# Mutating a nanobody against the sulfurtransferase subunit TusB

A glutamate on a helix of the target faced the nanobody, with an aspartate–proline loop nearby and a largely hydrophobic patch further along the site. The target was the sulfurtransferase complex subunit TusB from Oceanospirillales. All structures were computed, and each outcome is a forecast of altered binding that no experiment measured.

Target sequence: MLHIINKSLTSSDALKRCLALTQPGAALLLIEDAVYNCIPNSPGYELLLQHSEAVSLYALTEDLEARGLERLVADPFQRVDYPGFVTLTEQHSKSLSWG

Starting nanobody: QVQLVESGGGLVQAGGTLKLSCAASGSISGLDVMAWYRQAPGKQRELVASIYRSDFTLYADSVKGRFTISKDNAENTLYLRMNSLKPEDTAVYYCKARAIVNLLPYNYWGQGTQVTVSS

Folding the sequences together gives this model.
């Protein structure tokens, strides 16, 4: 299952619901303004950290670059570009968007 | 294929110390994170601590300040030093490794090692 998050999560309940649906082998991809959650003190940062070993965490490089965040992204988040996004969608039979 | 073998479990009195080891072998070049999990009888397996290739670490709140995760890259071995052990720490401890290959996660588990903390 691929979970795509495209807006900054201002409520831990929405992110908790997303993470409650994840199963082993799930991927979570941050796009658009949601990429701010890769940064300490963001609304979702600590909760994403707590699930980072069970869920593969990705942020779209193009959206990070557009916001000047590329050099601030570190473990446990991994960067993917547009070809990587396509690969993720091909590898997962289902996708859910959260925004 | 990755193989994980845990060792170092045993019986210890409350307040005691144990050091668990997990030897990793096989196709280990793709590992991005290793972790210790534990499972007490009748409970779900829970994350204890994790360490990333970059040495970034995370701990469960119940073990912060008492347990230390570390690794030896030359020996491909993961460690968990457990200090100030409590009866609540009694569980089977499992080593886990995750590899990311072409953006797909592959998870590998050891067979577990028993830790028993007597009061």
């Amino acid at each position: 299952m691929l979970h795509i998050i495209n807006k900054s999560l201002t409520s831990s309940d929405a992110l908790k619901r997303c993470l409650a649906l994840t199963q082993p082998g799930a991927a979570l991809l941050l796009i658009e303004d949601a990429v701010y959650n890769c940064i300490p003190n963001s609304p979702g940062y600590e909760l994403l950290l707590q699930h980072s070993e069970a869920v593969s965490l990705y942020a779209l490089t193009e959206d990070l670059e557009a916001r000047g965040l590329e050099r601030l992204v570190a473990d446990p988040f991994q960067r993917v570009d547009y070809p990587g996004f396509v690969t993720l969608t091909e590898q997962h039979s289902k996708s859910l968007s959260w925004g | 294929q990755v193989q994980l073998v845990e060792s170092g479990g045993g019986l210890v009195q409350a307040g005691g110390t144990l050091k668990l080891s997990c030897a990793a072998s096989g196709s280990i070049s793709g590992l991005d994170v290793m972790a210790w999990y534990r499972q007490a009888p009748g409970k779900q397996r829970e994350l204890v601590a994790s360490i990333y290739r970059s040495d970034f670490t995370l701990y469960a709140d119940s073990v912060k300040g008492r347990f230390t995760i570390s690794k030896d890259n030359a020996e491909n071995t993961l460690y968990l030093r457990m200090n100030s052990l409590k009866p609540e720490d009694t569980a089977v401890y499992y080593c886990k490794a995750r590899a990311i290959v072409n953006l797909l996660p592959y998870n590998y588990w050891g067979q577990g090692t028993q830790v028993t903390v007597s009061s």

Residues are numbered sequentially along each chain, without an antibody numbering scheme. In the starting model, the glutamate, Glu53, was surrounded by the binder's Val33, Ala35, Tyr37, Tyr52, Lys96 and Arg98. Each variant was made from, and compared with, the best design so far, called the working design. Mutations always refer to the binder.

1. The first variant changed tyrosine 52 to tryptophan and phenylalanine 56 to leucine, both in CDR2. The tyrosine had hydrogen-bonded to the target's Ser52 and Glu53 and lain against Asp75 and Pro76; the phenylalanine had touched the target's Leu49, Asp75 and Pro76. The variant ranked better and became the working design. Trp52 lost the hydrogen bonds but covered the target's Ser52, Asp75 and Pro76, while Leu56 touched only Asp75. The broader ring may have suited this surface, although the comparison could not separate the two mutations.

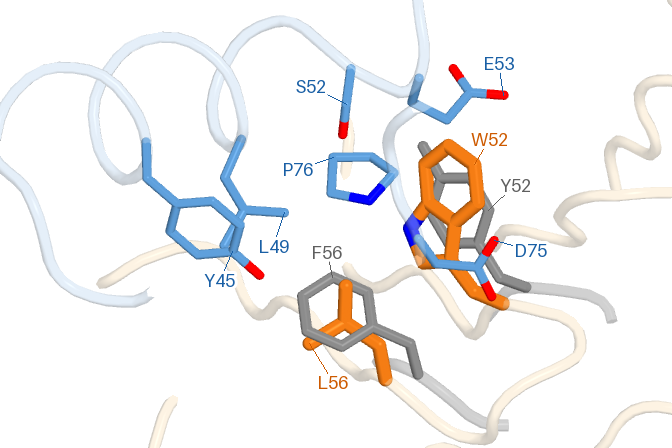
Tyrosine 52 to tryptophan and phenylalanine 56 to leucine near target Ser52, Asp75 and Pro76, with old side chains gray, new ones orange and target residues blue. In every panel, a dashed line is a polar contact in that particular model; a bond that most other predictions lack is treated as absent in the text.

2. Leucine 56 to phenylalanine was paired with leucine 58 to asparagine. These CDR2 leucines had rested on the target's Asp75 and Leu49, respectively. The modelled interaction became far weaker. Phe56 reached the target's Leu49 and Pro76, but Asn58 only grazed Leu49 and Gln50. A short polar side chain may have covered Leu49 poorly, or the restored ring may have fitted badly beside Trp52.

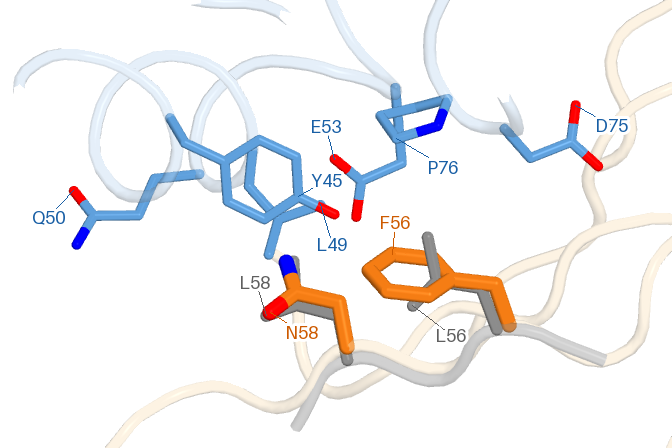
Leucine 56 to phenylalanine and leucine 58 to asparagine near target Leu49, Gln50 and Pro76.

3. In CDR1, aspartate 32 to tyrosine replaced a residue that had scarcely reached the target's Gln78. The calculation disfavored it. The ring made only glancing contact with the target's Ser56 and Gln78, and the binder's Val33 and Leu103 lost packing against target Glu53 and Tyr58. The added bulk seemed to unsettle existing contacts for little return.

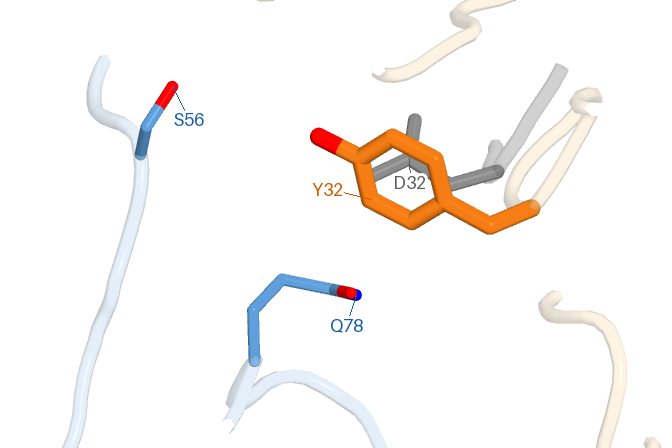
Aspartate 32 to tyrosine near target Ser56 and Gln78.

4. Leucine 58 to methionine accompanied arginine 98 to histidine. The leucine had touched the target's Leu49, and the arginine, in CDR3, had hydrogen-bonded to the target backbone at Ser52, Glu53 and Val55. This variant ranked far worse, and no reliable complex was predicted. Histidine lacks arginine's reach and its several hydrogen-bond donors, a plausible cause, though the methionine may have contributed.

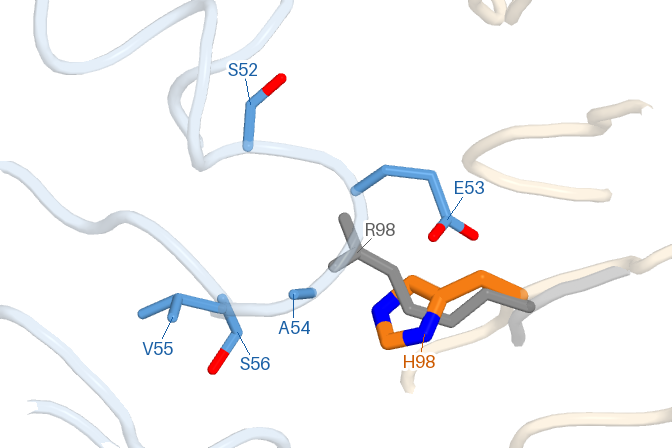
Arginine 98 to histidine, laid onto the earlier design's pose, near target Ser52, Glu53 and Val55.

5. Aspartate 32 to asparagine was combined with asparagine 102 to tyrosine. The aspartate had brushed the target's Gln78, while the CDR3 asparagine had made a backbone hydrogen bond to target Gln91. The pair ranked worse. Asn32 had no persistent target contact and Tyr102 kept the backbone bond, so the contacts offered little explanation.

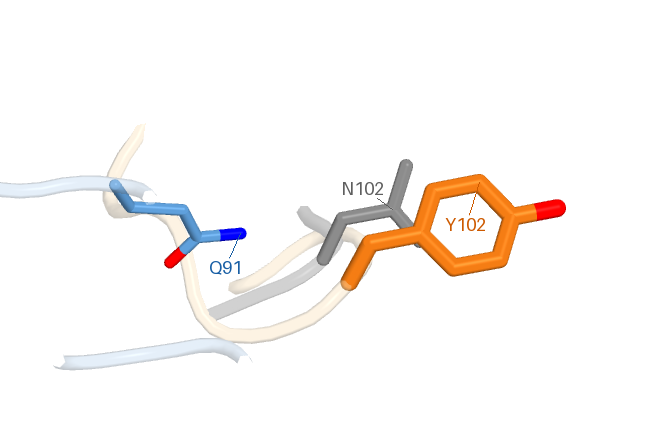
Asparagine 102 to tyrosine beside target Gln91.

6. Two CDR3 mutations came together, arginine 98 to tyrosine and leucine 103 to phenylalanine. The arginine had bonded to the target backbone around Glu53. The leucine had sat among the target's Tyr58, Val80, Gly84, Thr87 and Leu88, with a backbone hydrogen bond to Tyr58. The calculation strongly disfavored the variant and could not place it with confidence. Lost hydrogen bonds, crowding of the hydrophobic patch, or both could have been responsible.

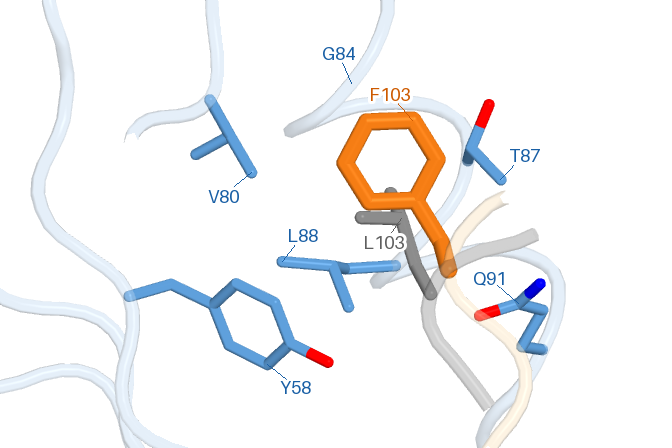
Leucine 103 to phenylalanine, laid onto the earlier design's pose, among target Tyr58, Val80, Thr87 and Leu88.

7. Lysine 96 to valine altered a CDR3 residue that had lain against the target's Glu53 and formed a salt bridge with it. The modelled interaction weakened. Valine made no lasting target contact, and the binder's Val33 also lost touch with Glu53. The glutamate had probably benefited from a positive partner long enough to reach it.

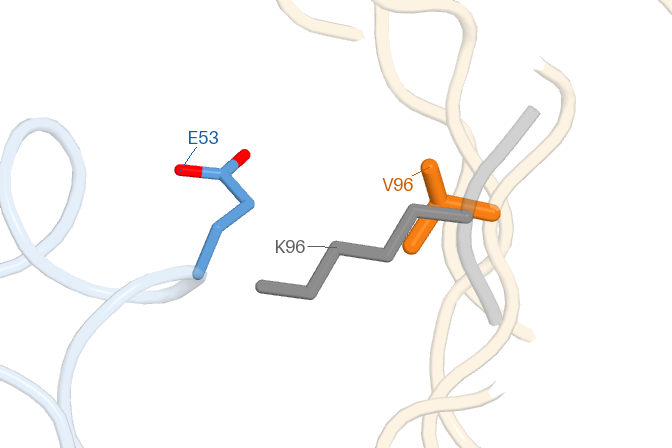
Lysine 96 to valine beside target Glu53.

8. Leucine 103 to serine changed the residue seated in the target's hydrophobic patch, between Tyr58 and Leu88. It ranked worse. Serine retained the backbone bond to target Tyr58 but packed only against Leu88, and the binder's Asn102 lost its bond to target Gln91. The patch appeared to need nonpolar bulk as well as backbone pairing.

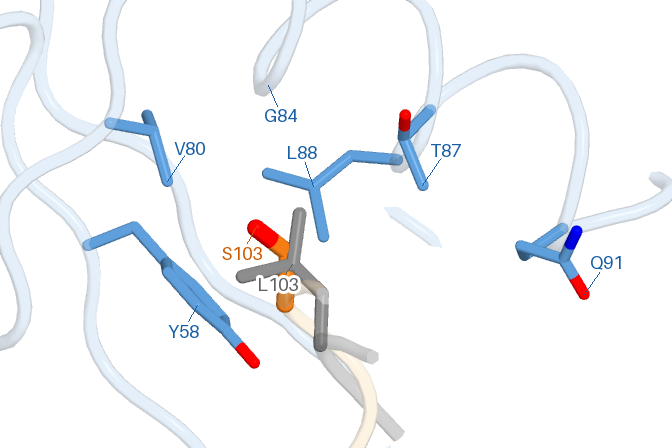
Leucine 103 to serine among target Tyr58, Val80, Thr87 and Leu88.

9. Arginine 98 to glutamine, made alone, replaced the side chain bonded to the target backbone at Ser52, Glu53 and Val55. The result ranked far worse, with no dependable binding geometry. Glutamine can donate hydrogen bonds, but it is shorter and uncharged. Together with the histidine and tyrosine variants, this suggested that arginine's guanidinium group anchored the pose on exposed backbone carbonyls.

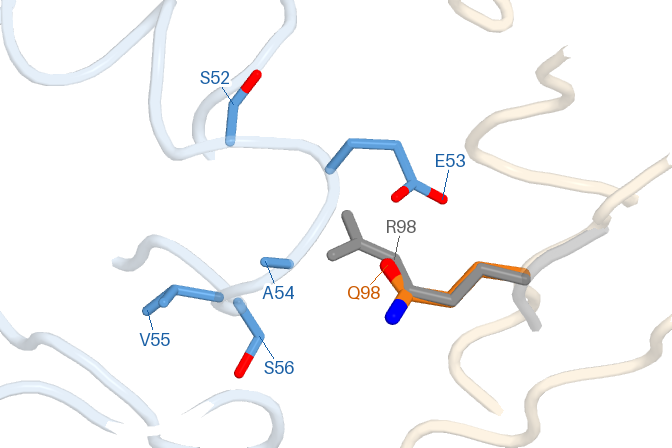
Arginine 98 to glutamine, laid onto the earlier design's pose, near target Ser52, Glu53 and Val55.

10. Valine 33 to isoleucine, in CDR1, was joined by lysine 96 to proline. Both old residues had touched the target's Glu53, the lysine through a salt bridge. The variant was heavily disfavored, and its placement on the target was uncertain. Proline removed the charge and may have distorted the base of CDR3; the isoleucine's share remained unknown.

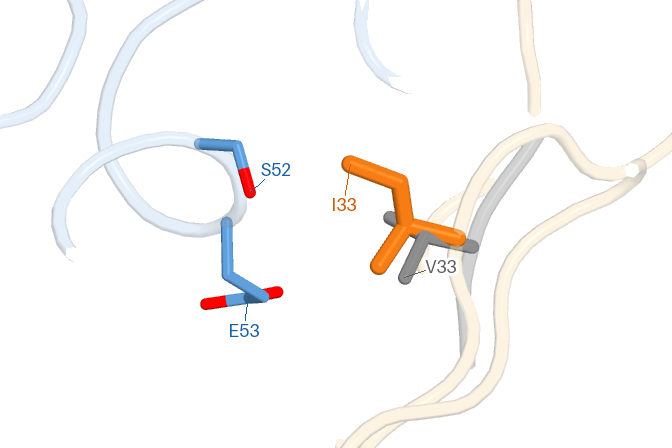
Valine 33 to isoleucine, laid onto the earlier design's pose, near target Ser52 and Glu53.

11. Serine 54 to methionine and leucine 103 to methionine were made together. The CDR2 serine had hydrogen-bonded to the target's Asp75, and the leucine had filled the hydrophobic patch. The ranking was essentially unchanged, so the working design was retained. Met54 lost the side-chain bond but kept a backbone bond to Asp75 and reached target Ala74. Met103 covered much of the patch, though not Val80, and its backbone bond moved from target Tyr58 to His92. Gains and losses may have cancelled.

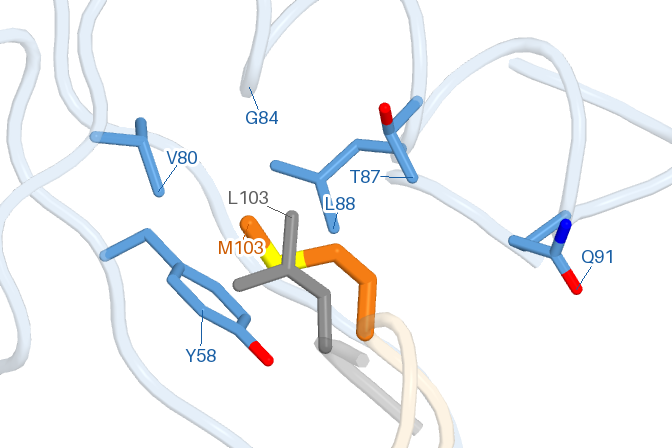
Leucine 103 to methionine among target Tyr58, Val80, Thr87 and Leu88.

12. Asparagine 102 to tyrosine was next made alone, at the residue whose backbone bonded to the target's Gln91. The calculation disfavored it. That bond persisted and the binder's Leu58 gained contact with target Gln50, leaving the decline unexplained. This mutation might therefore have accounted for the result of variant 5.

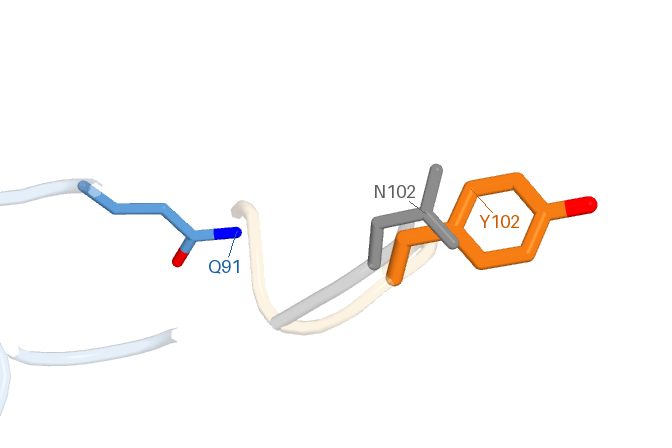
Asparagine 102 to tyrosine as a single mutation beside target Gln91.

13. Leucine 58 to arginine replaced a side chain that had touched only the target's Leu49. The modelled interaction grew stronger, and the variant became the working design. Arg58 lay along the target's Leu49, Gln50 and Glu53 and formed a salt bridge with the glutamate. The binder's Ser50 gained a hydrogen bond to Glu53, Tyr37 lost one, and Lys96 exchanged its salt bridge for a bond to the glutamate's backbone. Arginine probably suited the position because its stem preserved the packing while its tip supplied a complementary charge.

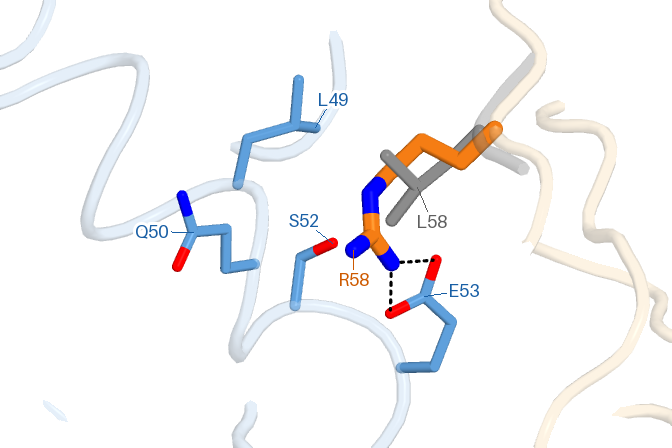
Leucine 58 to arginine near target Leu49, Gln50 and Glu53.

14. Tryptophan 52 to tyrosine restored the starting residue where the indole had covered the target's Ser52, Asp75 and Pro76. The reversion ranked far worse. Tyrosine regained hydrogen bonds to target Ser52 and still touched Asp75 and Pro76. The larger ring thus seemed worth more than those bonds, which supported a role for tryptophan in the first variant's gain.

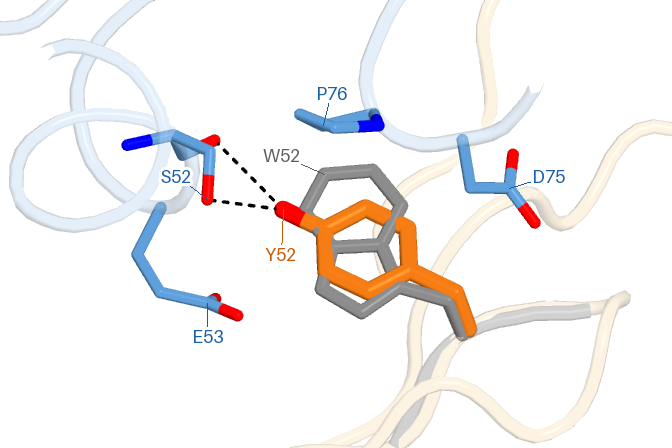
Tryptophan 52 to tyrosine near target Ser52, Asp75 and Pro76.

15. Valine 33 to alanine shortened a residue that by then only skimmed the target's Glu53. The modelled interaction became much weaker. Alanine had no stable target contact, and the salt bridge to Glu53 passed from the binder's Arg58 back to Lys96. Valine may have mattered indirectly, by supporting the side chains around the glutamate.

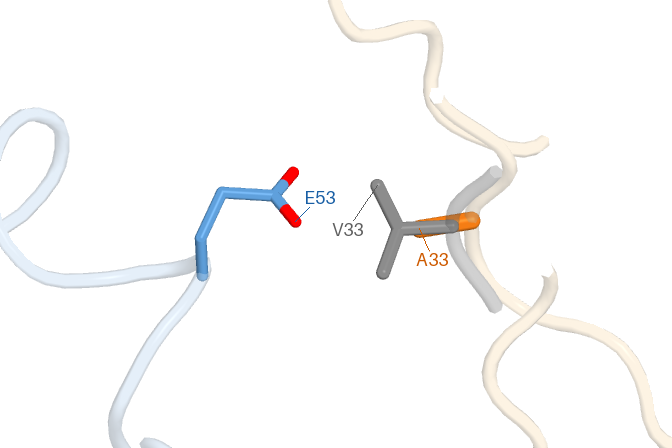
Valine 33 to alanine beside target Glu53.

16. Arginine 58 to tyrosine was paired with asparagine 102 to threonine. The arginine had contacted the target's Leu49 and Gln50 and paired with Glu53; the asparagine's backbone had bonded to target Gln91. The combination ranked worse. The new tyrosine still lay against Leu49 and Gln50, and Thr102 kept the backbone bond. Loss of the salt bridge was a likely cause, although an effect of threonine could not be excluded.

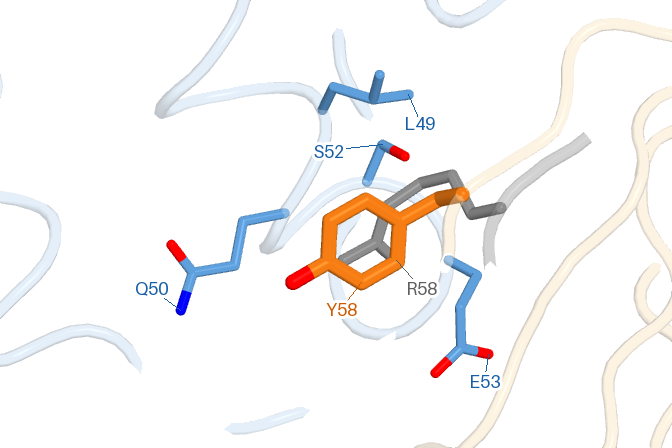
Arginine 58 to tyrosine near target Leu49, Gln50 and Glu53.

17. Leucine 104 to methionine altered a CDR3 residue resting against the target's Gln91. The calculation showed no clear preference, and leucine was retained. Methionine made the same contact, suggesting that either nonpolar side chain sufficed.

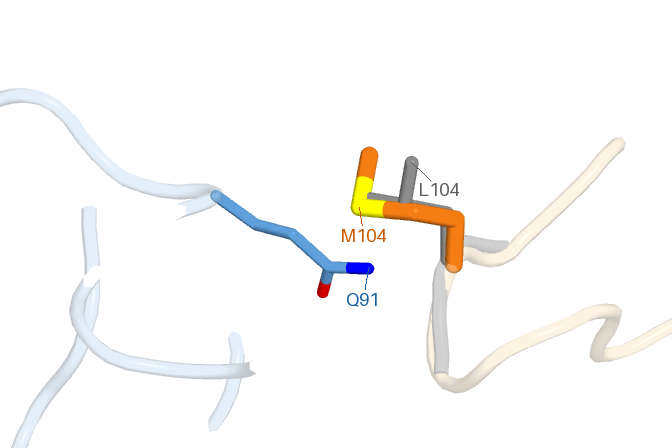
Leucine 104 to methionine beside target Gln91.

The best design overall was variant 13, carrying tyrosine 52 to tryptophan, phenylalanine 56 to leucine and leucine 58 to arginine. It ranked far better than the starting nanobody, and its interface was predicted with confidence.

Final nanobody: QVQLVESGGGLVQAGGTLKLSCAASGSISGLDVMAWYRQAPGKQRELVASIWRSDLTRYADSVKGRFTISKDNAENTLYLRMNSLKPEDTAVYYCKARAIVNLLPYNYWGQGTQVTVSS

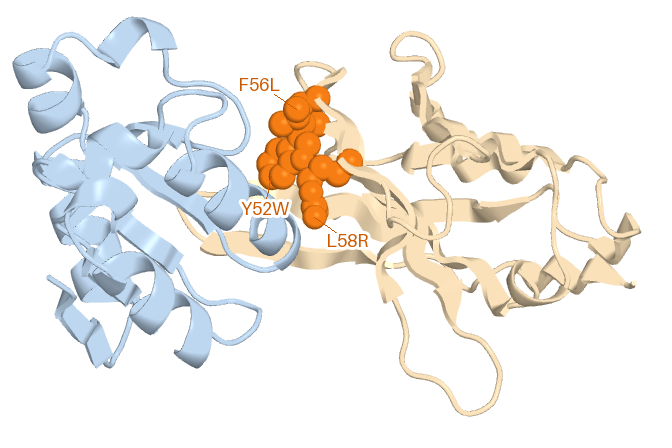
The final complex, with the target pale blue, the binder pale orange and side chains that differ from the start as orange spheres.

The predictions favored a binder that met the target's Glu53 region with long, positive side chains: Arg58 for the carboxylate, and Lys96 and Arg98 for the nearby backbone, with Val33 apparently in support. On the target's Asp75–Pro76 loop they favored the broad ring of Trp52, flanked by Ser54 and Leu56. The patch around target Tyr58 and Leu88 suited an aliphatic residue at binder position 103, leucine or possibly methionine, and either served at 104. The calculation argued against replacing Arg98, removing the charge at 96, shrinking residues 33, 52 or 103, and placing tyrosine at 32 or 102.